Student: What is the target, and where does the binder sit?

Tutor: It is a bacterial Rieske domain-containing protein. The site spans several strands, the end of a helix and nearby loops. Structures and changes in binding all come from computation, with nothing measured at the bench.

Student: Here is the target sequence: MIERSEALRSKPVGKAAGESTVRIDLGTPSEVRARLPFCINFAGNTWRLCAVDDELVVHDAVCPHALGPLVDEPTEAEQPGQVECPWHGFRFDVRTGRSSDGRRLRLRTPPRLVEDTASGTLTLVMR

The starting binder is this nanobody: QVQLVESGGGLVQTGDSLRLSCAASGRTISDLDMGWFRQAPGKERELVAAIYWIFGRIYYADFAKGRFTISRDNAKNMLYLRMSSLKPEDTAVYYCAASIILSNSRKAEYYDYWGQGTQVTVSS

With each chain numbered sequentially, what touches what?

Tutor: In CDR3, the binder's I101 rests against target R35, F38 and I40, and its L102 pairs backbones with target C39. CDR2 reaches target T46, P69, V71, P86 and W87, while the backbone of D31 in CDR1 hydrogen-bonds to target N41. Each mutant is built on the best design so far, the incumbent, and compared with it.

Student: How does the binder fare with W53V and Y110R together?

Tutor: It probably underperforms the starting design. Binder W53 in CDR2 lies against target T46, and Y110 in CDR3 leans on target R35 and hydrogen-bonds to it through the backbone. The mutant has no reliable pose. A new arginine beside R35 might be repelled, but this pair cannot separate the two mutations.

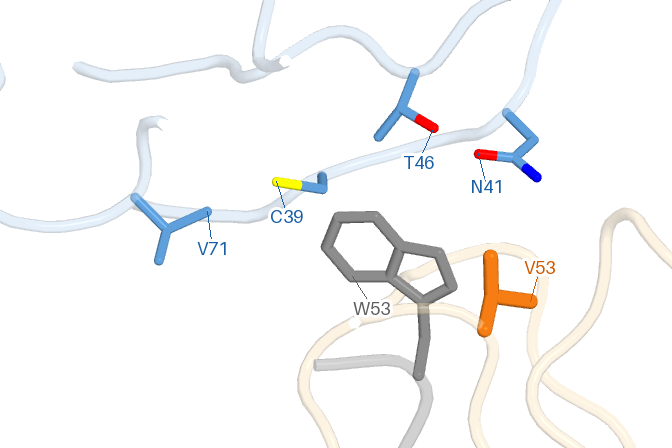
W53V near target C39, N41, T46 and V71, with the old side chain gray, the new one orange and target residues blue. Only one of the repeated predictions is pictured each time, with dashes for its possible hydrogen bonds; some don't hold up in repeat predictions, and the text doesn't count them.

Student: Does S103N tighten or loosen the modelled complex?

Tutor: It tightens the modelled complex and becomes the incumbent. The CDR3 serine only grazes target P37 and F38. Asparagine hydrogen-bonds to the backbone of target R35 and rests on F38, probably because its amide reaches farther. Elsewhere, binder I100 gains contact with target I24 and I40, and binder D112 forms a salt bridge with R35.

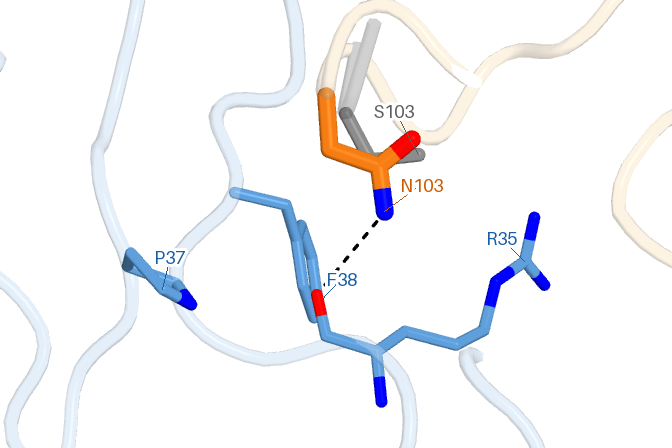
S103N beside target R35, P37 and F38.

Student: Can I100V with I101V out-bind the incumbent?

Tutor: No, it is predicted to fall short. Both mutations trim a carbon from CDR3. The pose moves, and position 100 goes from sitting against target I24 and I40 to merely brushing L8, C39 and I40. Position 101 keeps target R35 and F38 and adds L8. Shorter side chains may fill this largely hydrophobic surface less well.

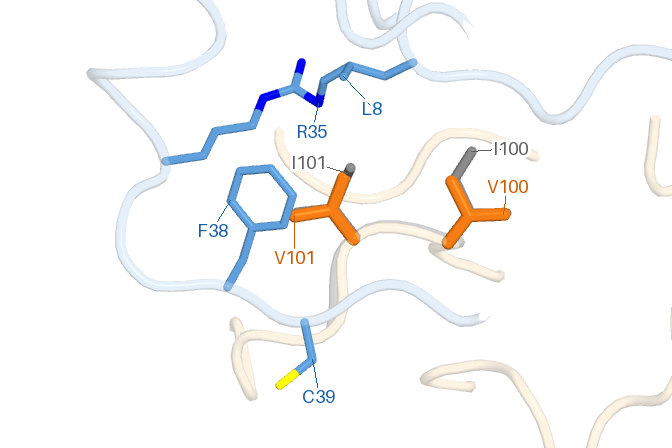
I100V and I101V near target L8, R35, F38 and C39, with the old binder overlaid on the new pose.

Student: Do F55R and I101F together enhance binding?

Tutor: Yes, predicted binding improves, and both are carried forward. In CDR2, position 55 trades contact with target P69 and W87 for a salt bridge to target D72. The ring of F101 keeps target R35 and F38 and also reaches L26. The binder repositions, its I100 leaving target I24 and its L102 leaving target I40. Either the charge pair or the larger hydrophobe could explain the gain.

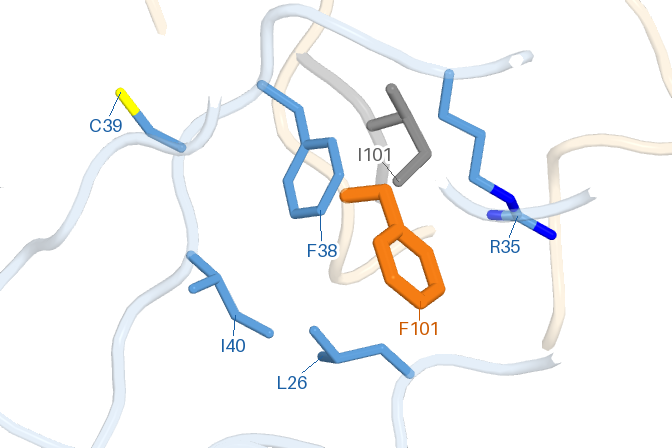
I101F among target L26, R35, F38, C39 and I40.

Student: How does L102A compare with the incumbent?

Tutor: It probably does worse. Alanine, like leucine, touches target C39 and keeps the backbone hydrogen bond to it. But the pose changes: binder W53 and F101 gain target I40, binder I54 gains C39, and binder D31 loses its bond to target N41. A methyl group may be too small here, even with its neighbours closing in.

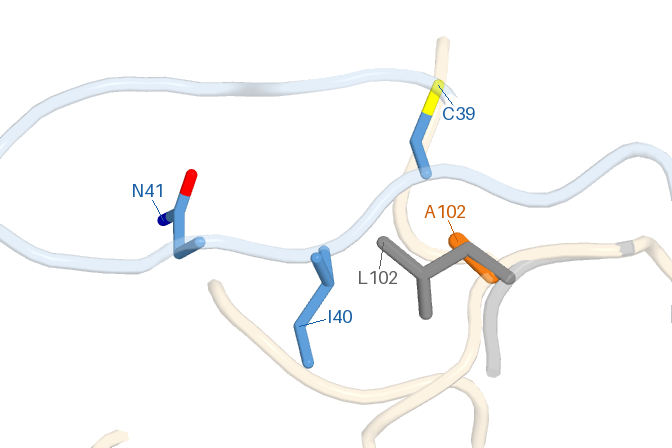
L102A beside target C39, I40 and N41.

Student: Do L102V and D112Q tighten or loosen the complex?

Tutor: They loosen the computed complex greatly. In the incumbent, L102 pairs with target C39 and D112 with target R35, whereas the mutant has no dependable placement. Neutral glutamine cannot form that salt bridge, and valine is shorter and branches next to the backbone. Either change could be responsible.

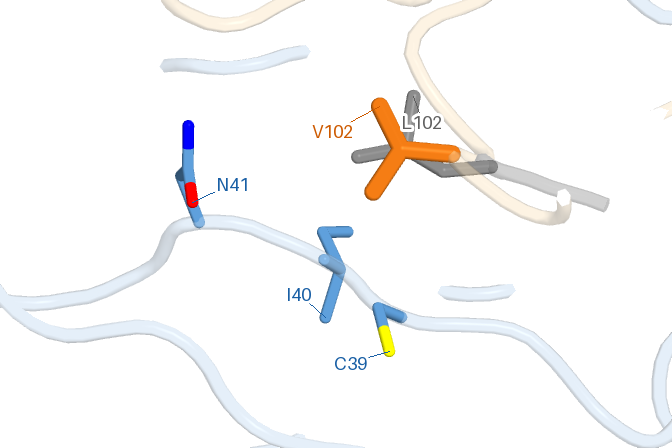
L102V near target C39, I40 and N41.

Student: Can L102I alone beat the incumbent?

Tutor: No, it falls far short in the prediction. The backbone bond and contact with target C39 both survive, and binder I100 even regains target I24, so the contacts do not explain the drop. Isoleucine shares valine's branch at the beta carbon, which may fit badly so close to the target strand.

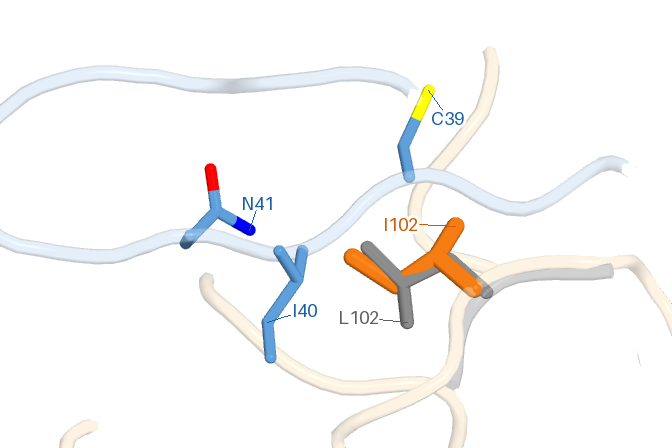
L102I alongside target C39, I40 and N41.

Student: Does F101V enhance binding?

Tutor: No, it sharply reduces predicted binding. Phenylalanine spans target L26, R35 and F38, while valine, in an altered pose, keeps only the last two. This suggests that the ring's bulk and reach matter, and that I101F contributed to the earlier gain.

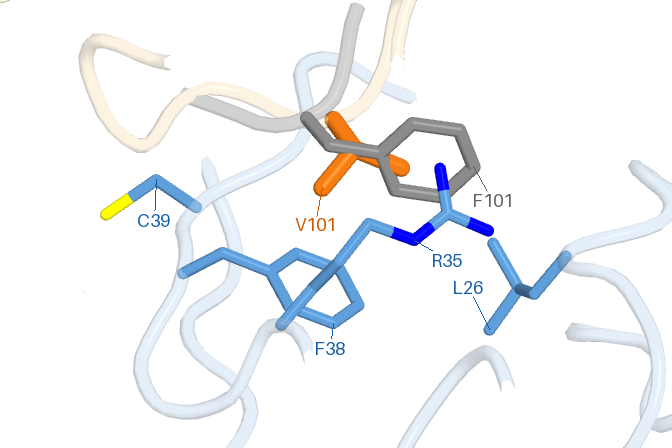
F101V near target L26, R35, F38 and C39.

Student: How should I rate W53R with I100E?

Tutor: It probably performs far below the incumbent. Binder W53 covers target C39 and T46, and binder I100 meets target I40. With both replaced, no trustworthy pose emerges. Burying charges against these uncharged residues would plausibly be costly, though neither mutation can be singled out.

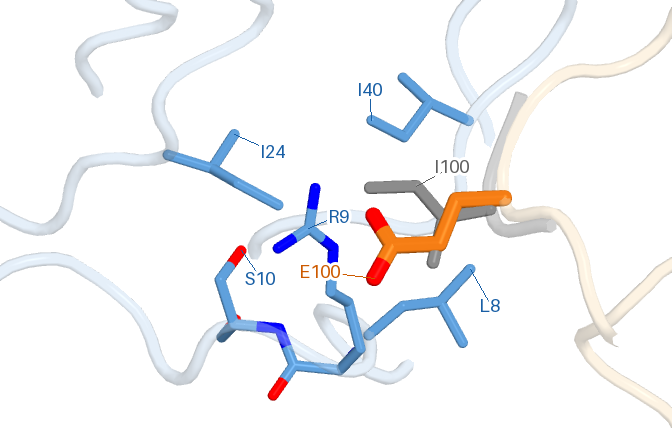
I100E near target L8, R9, S10, I24 and I40, with the mutant overlaid on the earlier pose.

Student: Is the modelled complex tighter or looser with N103D?

Tutor: The modelled complex is much looser. Aspartate still touches target F38 but loses the hydrogen bond to the R35 backbone, while the pose shifts and binder L102 picks up target I40. The two side chains are similar in shape, but only asparagine can donate a hydrogen bond. A backbone carbonyl probably needs that donor, one with more reach than serine.

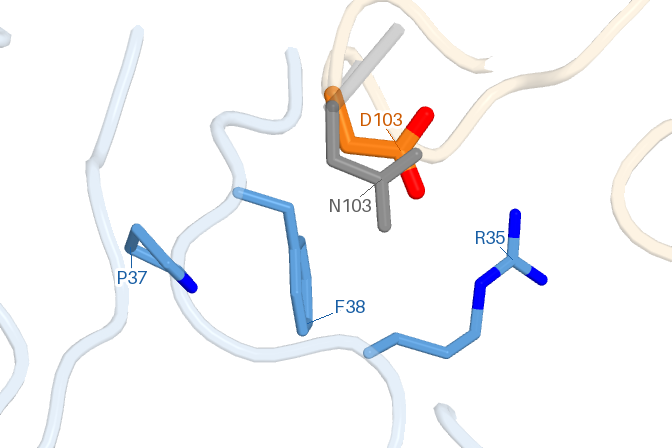
N103D beside target R35, P37 and F38.

Student: Can L102M out-bind the incumbent?

Tutor: Yes, by prediction it can, and it takes over as incumbent. Methionine keeps the backbone pairing and contact with target C39 and extends to I40. As the binder resettles, its F101 also reaches I40, although its D31 loses the backbone bond to target N41. A long, flexible, unbranched chain seems to suit a spot where alanine is too small and beta branching is awkward.

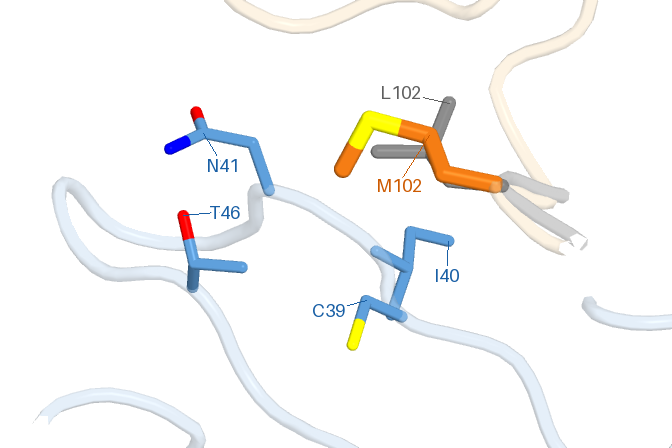
L102M near target C39, I40, N41 and T46.

Student: Is binding enhanced by F101K with Y113N?

Tutor: No, expected binding drops steeply. Binder F101 now nestles among target L26, R35, F38 and I40, while Y113 in CDR3 has no consistent target contact. The mutant cannot be placed with confidence. Lysine is the likelier cause, bringing positive charge to a greasy patch beside an arginine, but Y113N might also disturb the loop.

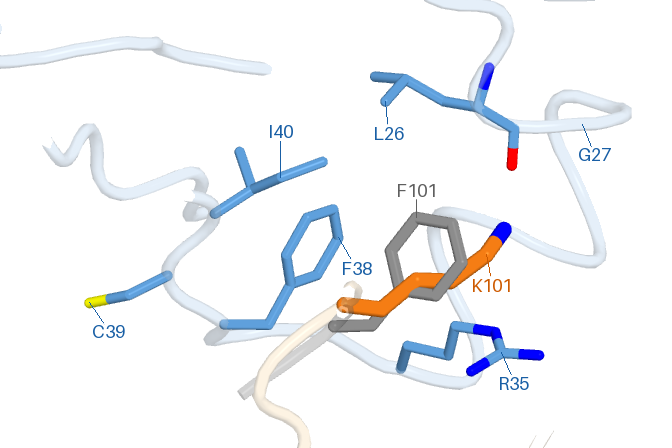
F101K near target L26, G27, R35, F38, C39 and I40, with the mutant superposed on the earlier pose.

Student: How does F101G measure up?

Tutor: It probably does far worse than the incumbent. Glycine removes the entire side chain that meets target L26, R35, F38 and I40, and no credible pose remains. Together with the valine result, this points to F101 as an anchor, although glycine may also make CDR3 floppier.

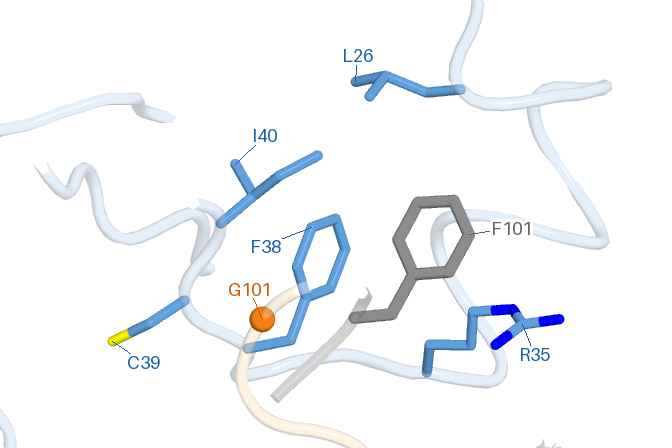
F101G near target L26, R35, F38, C39 and I40, with the mutant laid over the earlier pose.

Student: Does E109D tighten or loosen the complex?

Tutor: Neither; the modelled complex is about as tight, so the incumbent stays. Both acids at this CDR3 position only skim target R35. Shortening a peripheral side chain while keeping its charge apparently matters little.

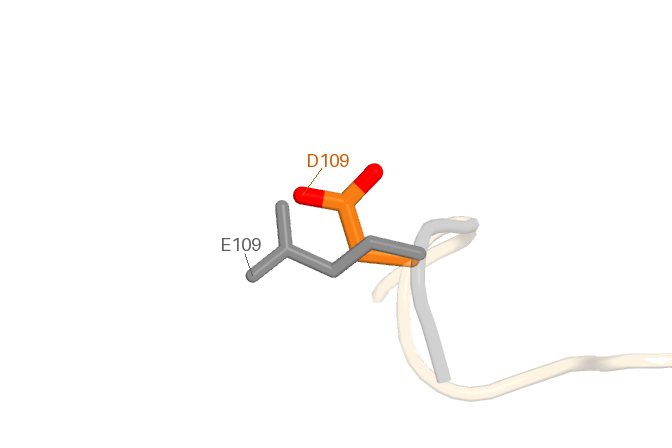
E109D, with no target residue close enough to be drawn.

Student: Can W53V alone out-bind the incumbent?

Tutor: No, it roughly ties in the prediction and is not kept. Valine gives up tryptophan's contacts with target C39 and T46 and makes no lasting ones itself. The pose adjusts, perhaps compensating: binder I54 meets C39 and binder D31 hydrogen-bonds to target N41. This casts suspicion on Y110R in the first mutant, though the surrounding design differs.

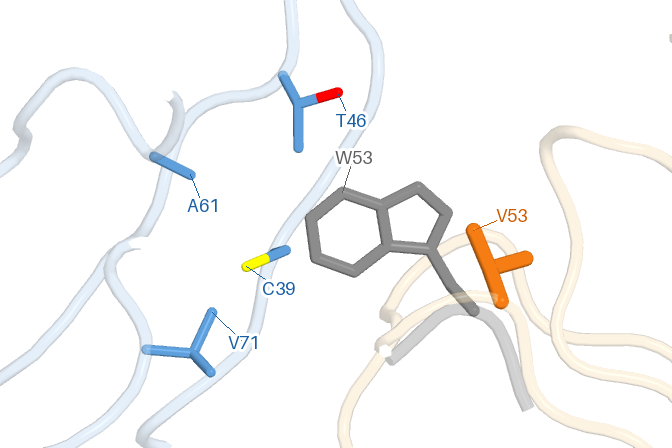
W53V near target C39, T46, A61 and V71.

Student: Which design comes out best overall?

Tutor: The one carrying F55R, I101F, L102M and N103 in place of S103. It has a confidently modelled interface and is predicted to bind far better than the start.

Its sequence is: QVQLVESGGGLVQTGDSLRLSCAASGRTISDLDMGWFRQAPGKERELVAAIYWIRGRIYYADFAKGRFTISRDNAKNMLYLRMSSLKPEDTAVYYCAASIFMNNSRKAEYYDYWGQGTQVTVSS

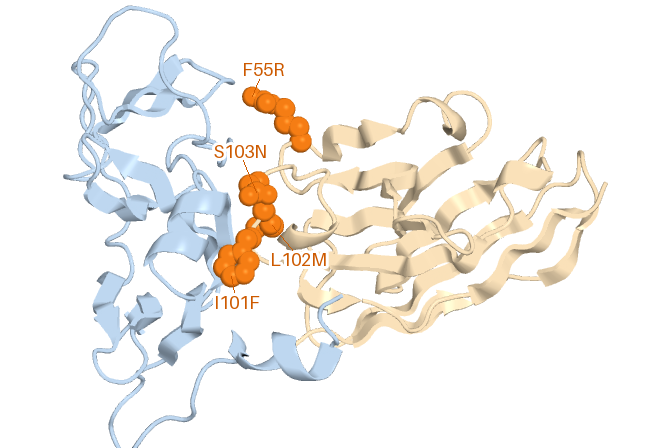
The whole final complex, with the target pale blue, the binder pale orange and side chains that differ from the start as orange spheres.

Student: So what does this target want from a binder?

Tutor: The predictions favor an interface carried by CDR3. They call for a large hydrophobic ring at binder position 101 against target L26, R35, F38 and I40, a long unbranched hydrophobe at 102 with its backbone paired to target C39, and an amide donor at 103 for the R35 backbone.

Around that core, the best design has I100 on target I40, Y110 bonded to target A34 and R35, and salt bridges from D112 to target R35 and from R55 to target D72. These are changed only alongside other mutations, so their individual worth is uncertain. Position 53 tolerates valine, and 109 takes either acid.

The predictions argue against small residues at 101, alanine or beta branching at 102 and aspartate at 103, and more tentatively against charges at 100 or 101.